Antibody Fv edits against a bacterial cobalt transporter

The surface covered by the binder, an antibody Fv, was a largely helical face of a bacterial cobalt transporter, where charged and polar side chains lay among aliphatic ones. All structures and binding outcomes described here came from computation, and none was measured.

The target sequence, possibly a single domain of the protein: MHVTNEDHSHCGCCHDHGHEHEHMHDHEHNEHAHGEQSMDEDTAVLAYMLDHNKHHAQELAVIAKHLREQGKEDAAAQVERGVEDFEKGNMRLSIALSLLK

The starting heavy and light variable domains: VH: EVQLVESGGGLVQPGGSLRLSCAASGFPFKKHYMHWVRQSPGKGLEWVARIYPKYGTTRYADSVKGRFTISADTSKNTAYLQMNSLRAEDTAIYYCSRESKNYPLKLEYWGQGTLVTVSS VL: DIQMTQSPILLSASVGDRVTITCRASQDDDSILAWYQQRTNGSPRLLIYSFSVLASGVPSRFSGSRSGTDFTLTISSLQPEDIADYYCQQASVGYSTFGAGTKVEIK

Predicted structure:
Amino acid sequence: MHVTNEDHSHCGCCHDHGHEHEHMHDHEHNEHAHGEQSMDEDTAVLAYMLDHNKHHAQELAVIAKHLREQGKEDAAAQVERGVEDFEKGNMRLSIALSLLK
Amino acid sequence: EVQLVESGGGLVQPGGSLRLSCAASGFPFKKHYMHWVRQSPGKGLEWVARIYPKYGTTRYADSVKGRFTISADTSKNTAYLQMNSLRAEDTAIYYCSRESKNYPLKLEYWGQGTLVTVSS
Amino acid sequence: DIQMTQSPILLSASVGDRVTITCRASQDDDSILAWYQQRTNGSPRLLIYSFSVLASGVPSRFSGSRSGTDFTLTISSLQPEDIADYYCQQASVGYSTFGAGTKVEIK
């Protein structure tokens, strides 16, 4: 069920071999001489969290669809309501992010 | 660069069916919500349906629920609107639109529209 | 559900005038509000999103603001190419609602 995904046959001591990683992108600030402008750290964290929240909301919607196909109507309905709550929260966060631009 | 081209509109009698297509290019199609929005003479704009192509998850306006089905074919980068049990009030120009990846319901890109006329 | 009341329905103004279009929401719902322009025979064009953020490529004479449930689109100096219909949009989870539209014309 888990993918500690490693593409890791590389330098002797190096490893980016996989264990489960945090989904935070705090380590991925690949600025290579391309203008060193960066977002405020709070804005960057907000954008990262919003992107991940949107992804999770869509995965939950798929789960709800599968639960309905299994005839588990009450559980599916609760997951669907949860997705709606996440989408509303994501809308608020996206407005905040656009105002911080 | 981003292009949306609707097709499939035409004249149809009440009770009939019609399928609209929205051919998309210039962006990662399956990772953007696609919307149908219609515009009837004198009534302005009305949102109809949306789909997230990667997962096939959909939403519909109450006025079309049960009669219209939005779908997407990610191999063809095309969204569809199957319209059944058409009524005179469904007469409109139908636009497809792409939602921004980062901002819900920011409809930045629109096609040219395709006219659907429901008349006997 | 949220009802959007857009006013005026028709706005006649001269080139160079400051014009103001208002949408009033029936509830204090923080759903995203956007403004669209549609010229004759054209497709809708996004002008403003998130109440006041100018969309890419939109001239700076356009601006958006909100006060409570009142949302305003302003054109600081009307130009001939601004003759169009204007629509506000409010969105909530699972649906979207547009205002009835405002036709802007030169008098």
């Amino acid at each position: 069920m888990h993918v500690t995904n490693e593409d890791h046959s590389h330098c002797g001591c190096c490893h980016d071999h996989g264990h489960e990683h945090e989904h935070m992108h705090d380590h991925e600030h690949n600025e290579h001489a391309h203008g060193e402008q960066s977002m405020d750290e709070d804005t960057a964290v907000l954008a990262y969290m919003l992107d991940h929240n949107k992804h999770h909301a869509q995965e939950l919607a798929v789960i709800a669809k599968h639960l309905r196909e299994q005839g588990k109507e009450d559980a599916a309905a609760q997951v669907e309501r949860g997705v709606e709550d996440f989408e509303k929260g994501n809308m608020r966060l996206s407005i905040a992010l656009s105002l911080l631009k | 660069e981003v292009q949306l081209v609707e097709s499939g509109g035409g004249l149809v009698q009440p009770g009939g069916s019609l399928r609209l297509s929205c051919a998309a290019s210039g962006f990662p199609f399956k990772k953007h919500y696609m919307h149908w929005v219609r515009q009837s003479p004198g009534k302005g704009l009305e949102w109809v349906a949306r789909i997230y192509p990667k997962y096939g998850t959909t939403r519909y306006a109450d006025s079309v629920k049960g009669r219209f089905t939005i779908s997407a074919d990610t191999s063809k980068n095309t969204a569809y609107l199957q319209m059944n049990s058409l009524r005179a009030e469904d007469t409109a120009i139908y636009y497809c639109s792409r939602e921004s990846k980062n901002y819900p319901l920011k409809l930045e890109y629109w096609g040219q529209g395709t006219l659907v006329t429901v008349s006997s | 559900d949220i009802q959007m009341t857009q006013s005026p329905i028709l706005l006649s103004a001269s080139v160079g005038d400051r014009v103001t279009i208002t949408c009033r929401a029936s509830q204090d719902d923080d759903s995203i509000l956007a403004w669209y322009q549609q010229r004759t025979n054209g497709s809708p064009r996004l002008l403003i999103y998130s109440f006041s953020v100018l969309a890419s490529g939109v001239p700076s004479r356009f601006s958006g603001s909100r006060s409570g449930t009142d949302f305003t689109l302003t054109i600081s100096s009307l130009q001939p190419e601004d003759i169009a219909d204007y629509y506000c949009q409010q969105a909530s989870v699972g649906y979207s609602t547009f205002g009835a539209g405002t036709k802007v014309e030169i008098k």

Residues were numbered sequentially along each chain. The starting design could not be placed reliably on the target.

Step 1 combined heavy Tyr55Lys/light Ile32Glu, and the predicted effect was negative. The edits put charges in place of an aromatic ring in CDR-H2 and an aliphatic side chain in CDR-L1. Losing nonpolar surface may have mattered, but there was no dependable pose to show it, and neither edit could be blamed alone.

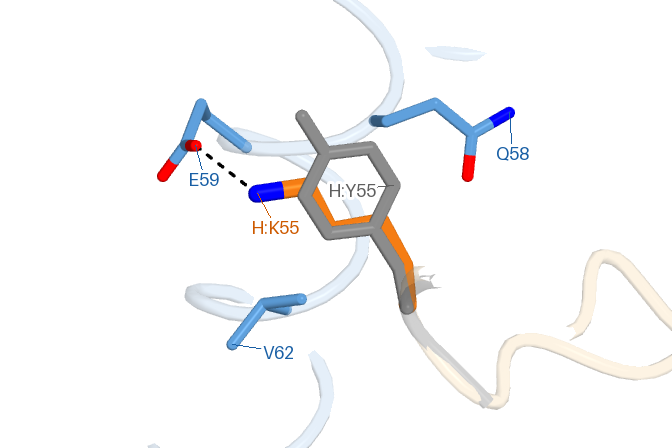
Heavy Tyr55Lys near target Gln58, Glu59 and Val62, with the old binder laid onto the new pose, the old side chain gray, the new one orange and target residues blue. Here and below, any dashes link polar atoms that lie close in one sampled model; the text follows the consensus of the predictions, so the two can differ.

Step 2, light Ser31Asn/Val53Tyr, gave lower predicted affinity than the start. It added an amide in CDR-L1 and a large ring in CDR-L2, but the binding mode remained uncertain, so contacts offered no explanation.

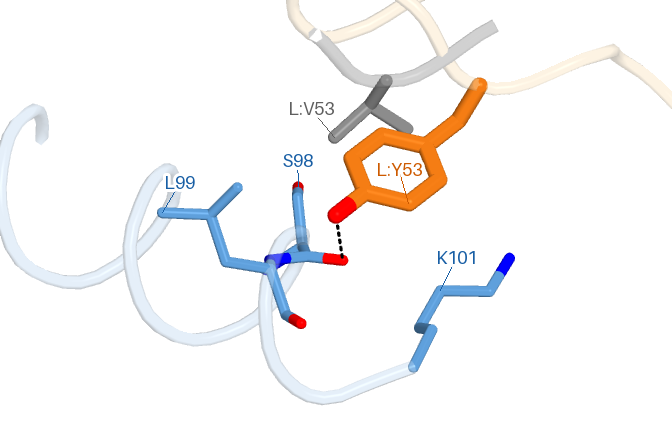
Light Val53Tyr beside target Ser98, Leu99 and Lys101.

In step 3, heavy Asn102Phe was predicted to be neutral. Exchanging a small polar side chain for a hydrophobic ring in CDR-H3 did not settle the binder on the target, and the edit was dropped.

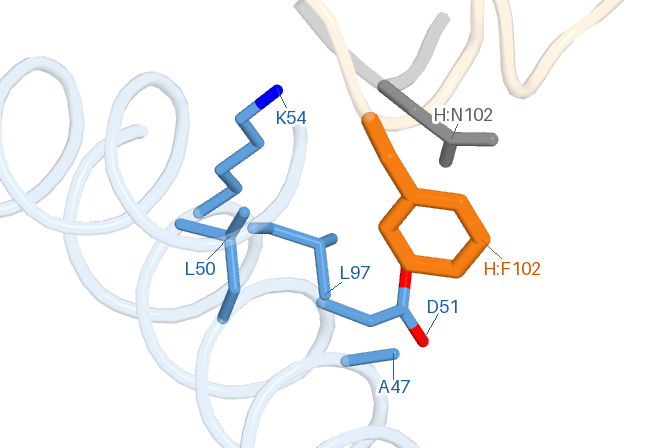
Heavy Asn102Phe with target Ala47, Leu50, Asp51, Lys54 and Leu97.

Light Val53Asn, step 4, left predicted affinity about the same and was not kept. This CDR-L2 position became polar with little change in size, and the pose stayed unresolved.

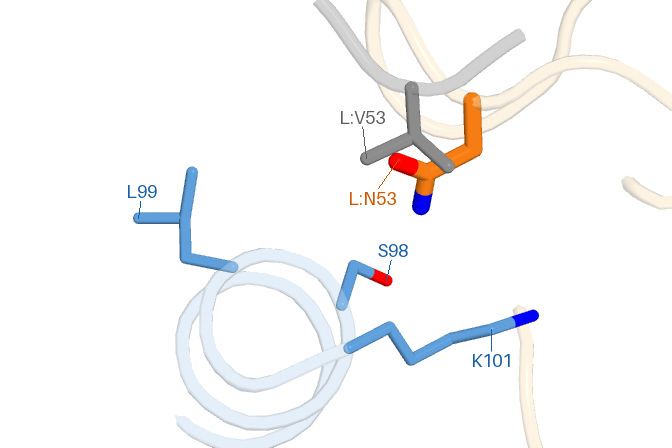
Light Val53Asn beside target Ser98, Leu99 and Lys101.

Step 5 was light Ala91Met, whose predicted effect was negligible. The longer, flexible side chain in CDR-L3 brought no defined interface, and alanine stayed.

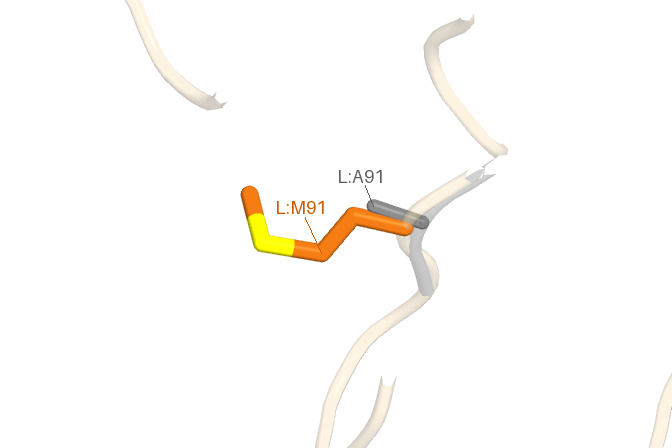
Light Ala91Met, with the old binder overlaid on the new pose and no target residue near enough to draw.

Heavy Tyr33Asn in step 6 was also predicted to be neutral. With neither version reliably docked, removing this CDR-H1 ring said little about its value in a formed interface. Tyrosine was retained.

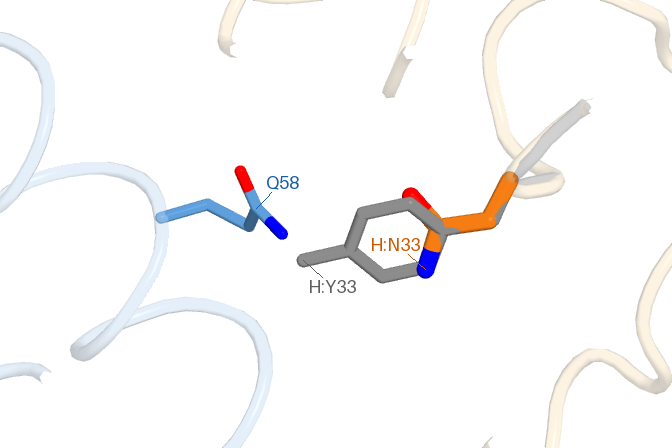
Heavy Tyr33Asn near target Gln58, with the old binder overlaid on the new pose.

Step 7 made light Val53Tyr alone, and it was predicted to be deleterious, even without the second edit of step 2. Since asparagine had been tolerated here, the ring's bulk was a likelier cause than polarity, although no trustworthy contacts supported that inference.

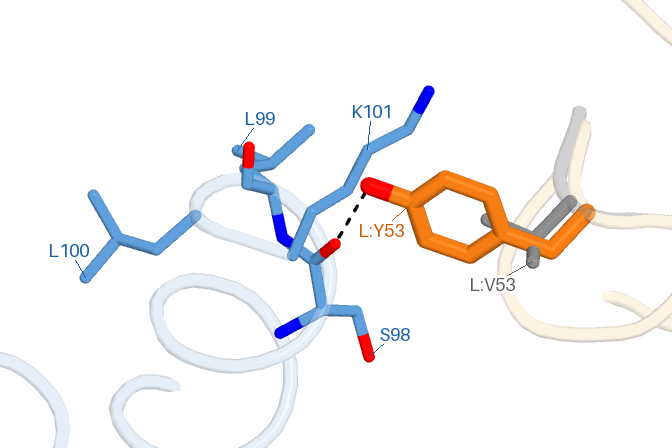
Light Val53Tyr near target Ser98 through Lys101, with the old binder superposed on the new pose.

With heavy Thr57Lys/light Ser52Leu in step 8, predicted affinity was lower. Small hydroxyl side chains in CDR-H2 and CDR-L2 gave way to larger ones, but the placement was too uncertain to reveal a cause. The starting design remained the running best.

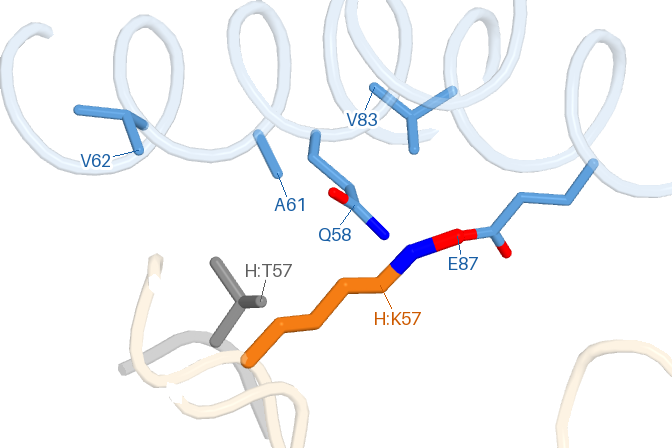
Heavy Thr57Lys among target Gln58, Ala61, Val62, Val83 and Glu87.

Step 9 introduced heavy Tyr55Leu, and the predicted effect was strongly positive. The binder now took up a well-defined pose, with this CDR-H2 leucine resting against target His55, Gln58 and Glu59. Although polar, those residues offer a ring face and methylene groups for nonpolar packing. A compact aliphatic side chain plausibly fitted them better than the longer, rigid tyrosine. This design became the running best.

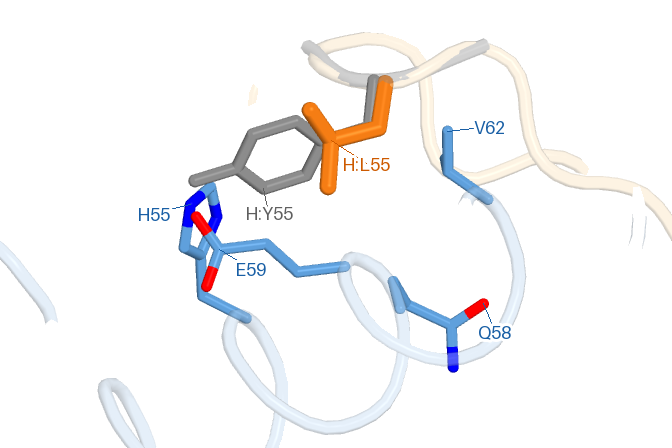
Heavy Tyr55Leu with target His55, Gln58, Glu59 and Val62, the old binder laid onto the new pose.

In step 10, heavy Tyr52Gly made predicted affinity far lower. The CDR-H2 tyrosine had hydrogen-bonded to target His55 and lain against both His55 and Gln58. With glycine, the binder again had no reliable placement. The tyrosine probably anchored the loop, though glycine's backbone flexibility may also have contributed. The edit was discarded.

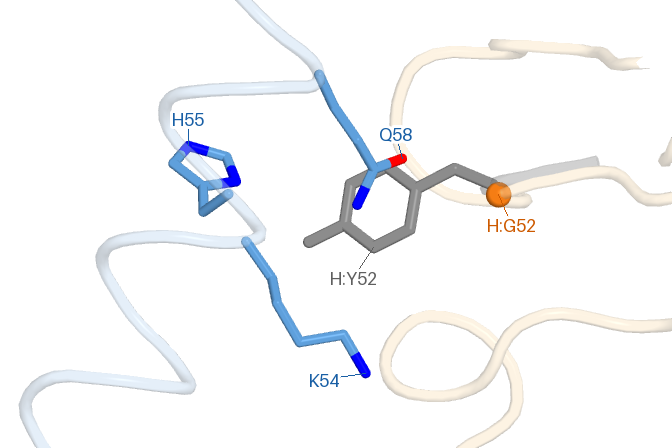
Heavy Tyr52Gly facing target Lys54, His55 and Gln58.

Light Ser31Leu, step 11, was predicted to be beneficial and was carried forward. The CDR-L1 serine had only grazed target Met91, and leucine made no persistent contact with the target. Meanwhile, light Ile32 lost its packing against target Ile95, and light Ser50 lost its hydrogen bond to target Ser98. The contacts did not explain the gain.

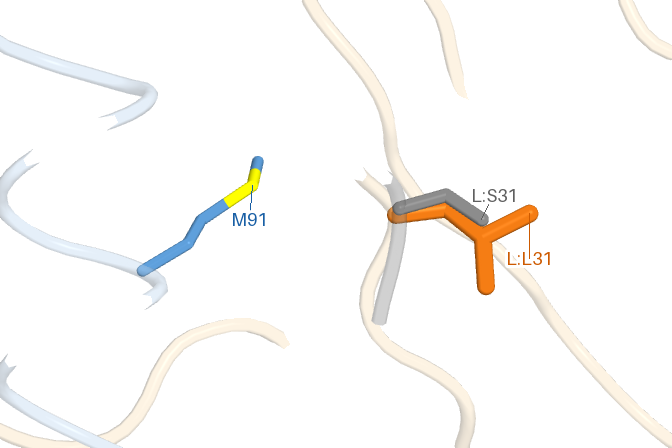
Light Ser31Leu near target Met91.

Step 12, heavy Pro28Thr, had essentially no predicted effect. Neither residue at this CDR-H1 position engaged the target consistently, which may explain the tolerance. A hydrogen bond appeared between heavy Asn102 and the backbone of target Ala47, but the running best was unchanged.

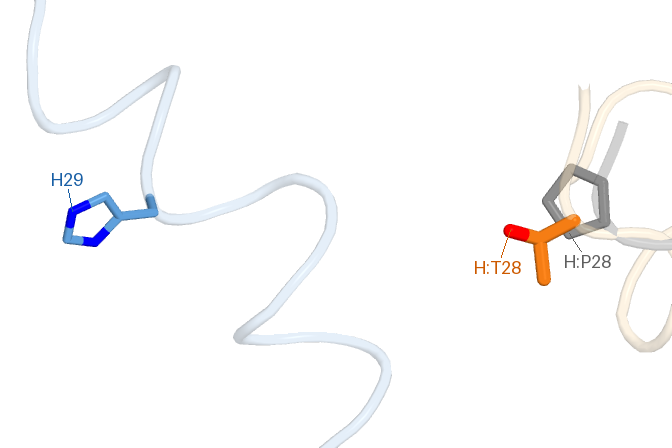
Heavy Pro28Thr with target His29.

On heavy Arg59Asp in step 13, the modelled interface deteriorated sharply. The CDR-H2 arginine had formed a salt bridge with target Glu87, whereas aspartate held no lasting contact. The likely cost was replacing a long cation with a short anion opposite a carboxylate. New packing of heavy Asn102 against target Leu50, and of light Val93 against target Glu87, did not compensate, so arginine stayed.

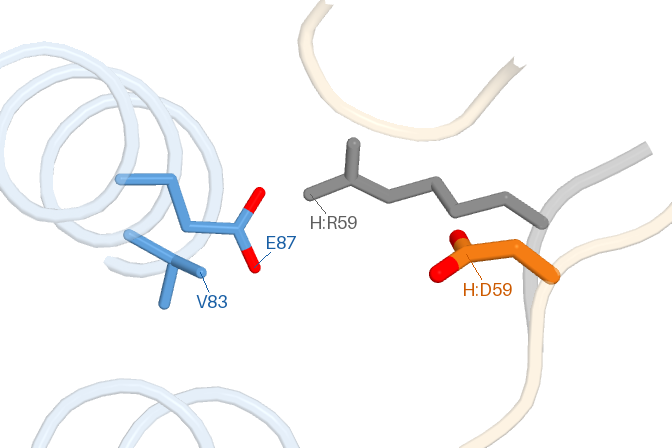
Heavy Arg59Asp opposite target Val83 and Glu87.

Step 14 was heavy Pro104Leu, and predicted affinity was higher. Proline in CDR-H3 had touched only target Ser94. Leucine spread across target Asn90, Met91 and Ser94, and its backbone hydrogen-bonded to that serine, as did the backbone of heavy Asn102. The contacts of light Ile32 with target Ile95 and light Ser50 with target Ser98 also returned. Replacing proline frees a backbone NH and relaxes the loop's geometry, so both main chain and side chain may have helped. The edit joined the running best.

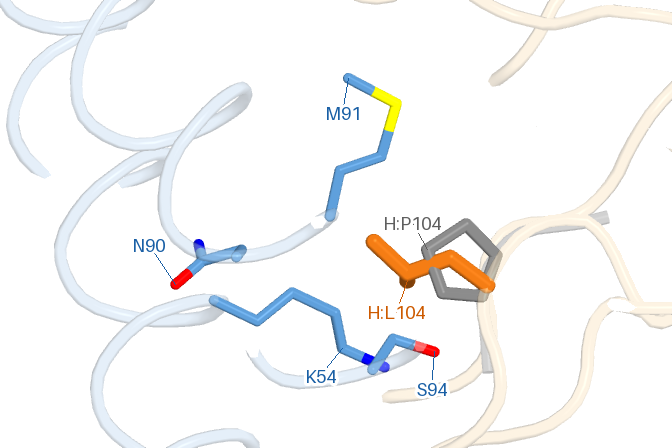
Heavy Pro104Leu among target Lys54, Asn90, Met91 and Ser94.

Step 15 paired heavy Leu55Phe/light Ala91Ile, with a strongly negative predicted effect. Phenylalanine kept leucine's partners and also reached target Val62, while isoleucine, like alanine, only brushed target Met91. However, the binder moved on the target. Target Lys54 gained a salt bridge with heavy Glu99 and hydrogen bonds with the backbones of heavy Ser100 and Tyr103. In exchange, heavy Lys31 lost its salt bridge to target Asp51, and heavy Asn102 lost its backbone hydrogen bond to target Ser94.

Added bulk may have forced a poorer fit. That would agree with leucine outperforming tyrosine at heavy position 55, but the branched isoleucine could not be excluded, since methionine had been neutral there only in a design without a settled pose. Neither edit was kept.

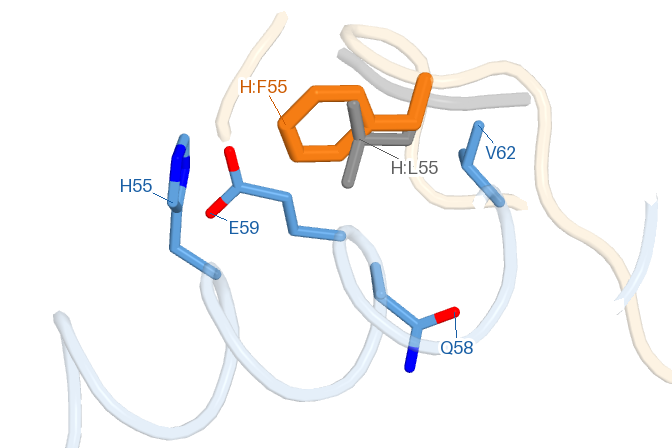
Heavy Leu55Phe with target His55, Gln58, Glu59 and Val62.

In step 16, light Ser50His/Val53Asn improved the modelled interface, and both CDR-L2 edits were kept. Histidine preserved serine's hydrogen bond to target Ser98 and added packing against target Ser94, Ile95 and Ser98. Asparagine replaced valine's nonpolar contact with target Ser98 by a hydrogen bond, plausibly a better match for a hydroxyl. Light Val53Asn alone had been neutral, but in the starting design, so the credit here could not be divided.

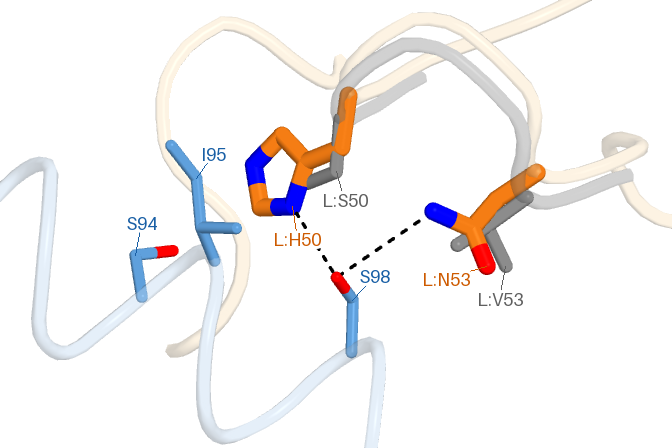
Light Ser50His/Val53Asn beside target Ser94, Ile95 and Ser98.

The best design overall carried heavy Tyr55Leu/Pro104Leu and light Ser31Leu/Ser50His/Val53Asn. Its interface was modelled with confidence, and its predicted affinity was far higher than that of the start.

Its sequences: VH: EVQLVESGGGLVQPGGSLRLSCAASGFPFKKHYMHWVRQSPGKGLEWVARIYPKLGTTRYADSVKGRFTISADTSKNTAYLQMNSLRAEDTAIYYCSRESKNYLLKLEYWGQGTLVTVSS VL: DIQMTQSPILLSASVGDRVTITCRASQDDDLILAWYQQRTNGSPRLLIYHFSNLASGVPSRFSGSRSGTDFTLTISSLQPEDIADYYCQQASVGYSTFGAGTKVEIK

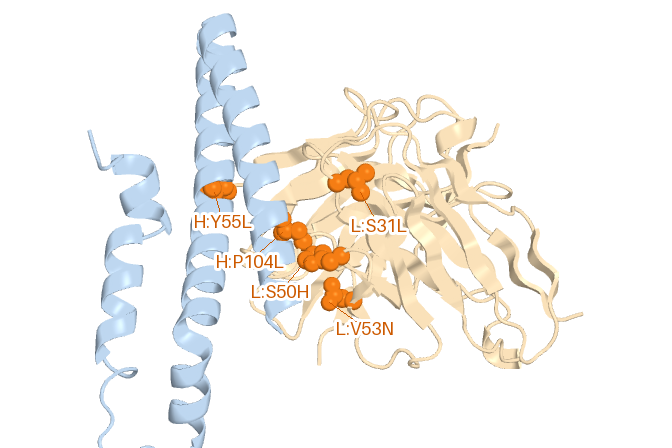
The whole final complex, with the target pale blue, the binder pale orange and side chains that differ from the start as orange spheres.

The predictions favored, most clearly, a CDR-H2 fitted to the target helix bearing His55, Gln58 and Glu59. That meant tyrosine at heavy position 52 for packing and hydrogen bonding, and a compact aliphatic leucine at heavy 55. In the final model, heavy Tyr33 and Thr57 added hydrogen bonds to target Gln58. Acidic target residues were met by long basic side chains: Glu87 by heavy Arg50 and Arg59, and Asp51 by heavy Lys31 and Lys101. Of those basic residues, only heavy Arg59 was tested.

Along the target stretch from Asn90 to Ser98, the predictions favored leucine over proline at heavy 104, and the hydrogen-bonding pair of histidine and asparagine at light 50 and 53. Leucine was preferred at light 31 for no evident structural reason. They argued against removing the side chain at heavy 52, reversing the charge at heavy 59 and placing tyrosine at light 53 or heavy 55. Phenylalanine or lysine at heavy 55 and lysine at heavy 57 were also suspect, though each was tried only alongside another edit.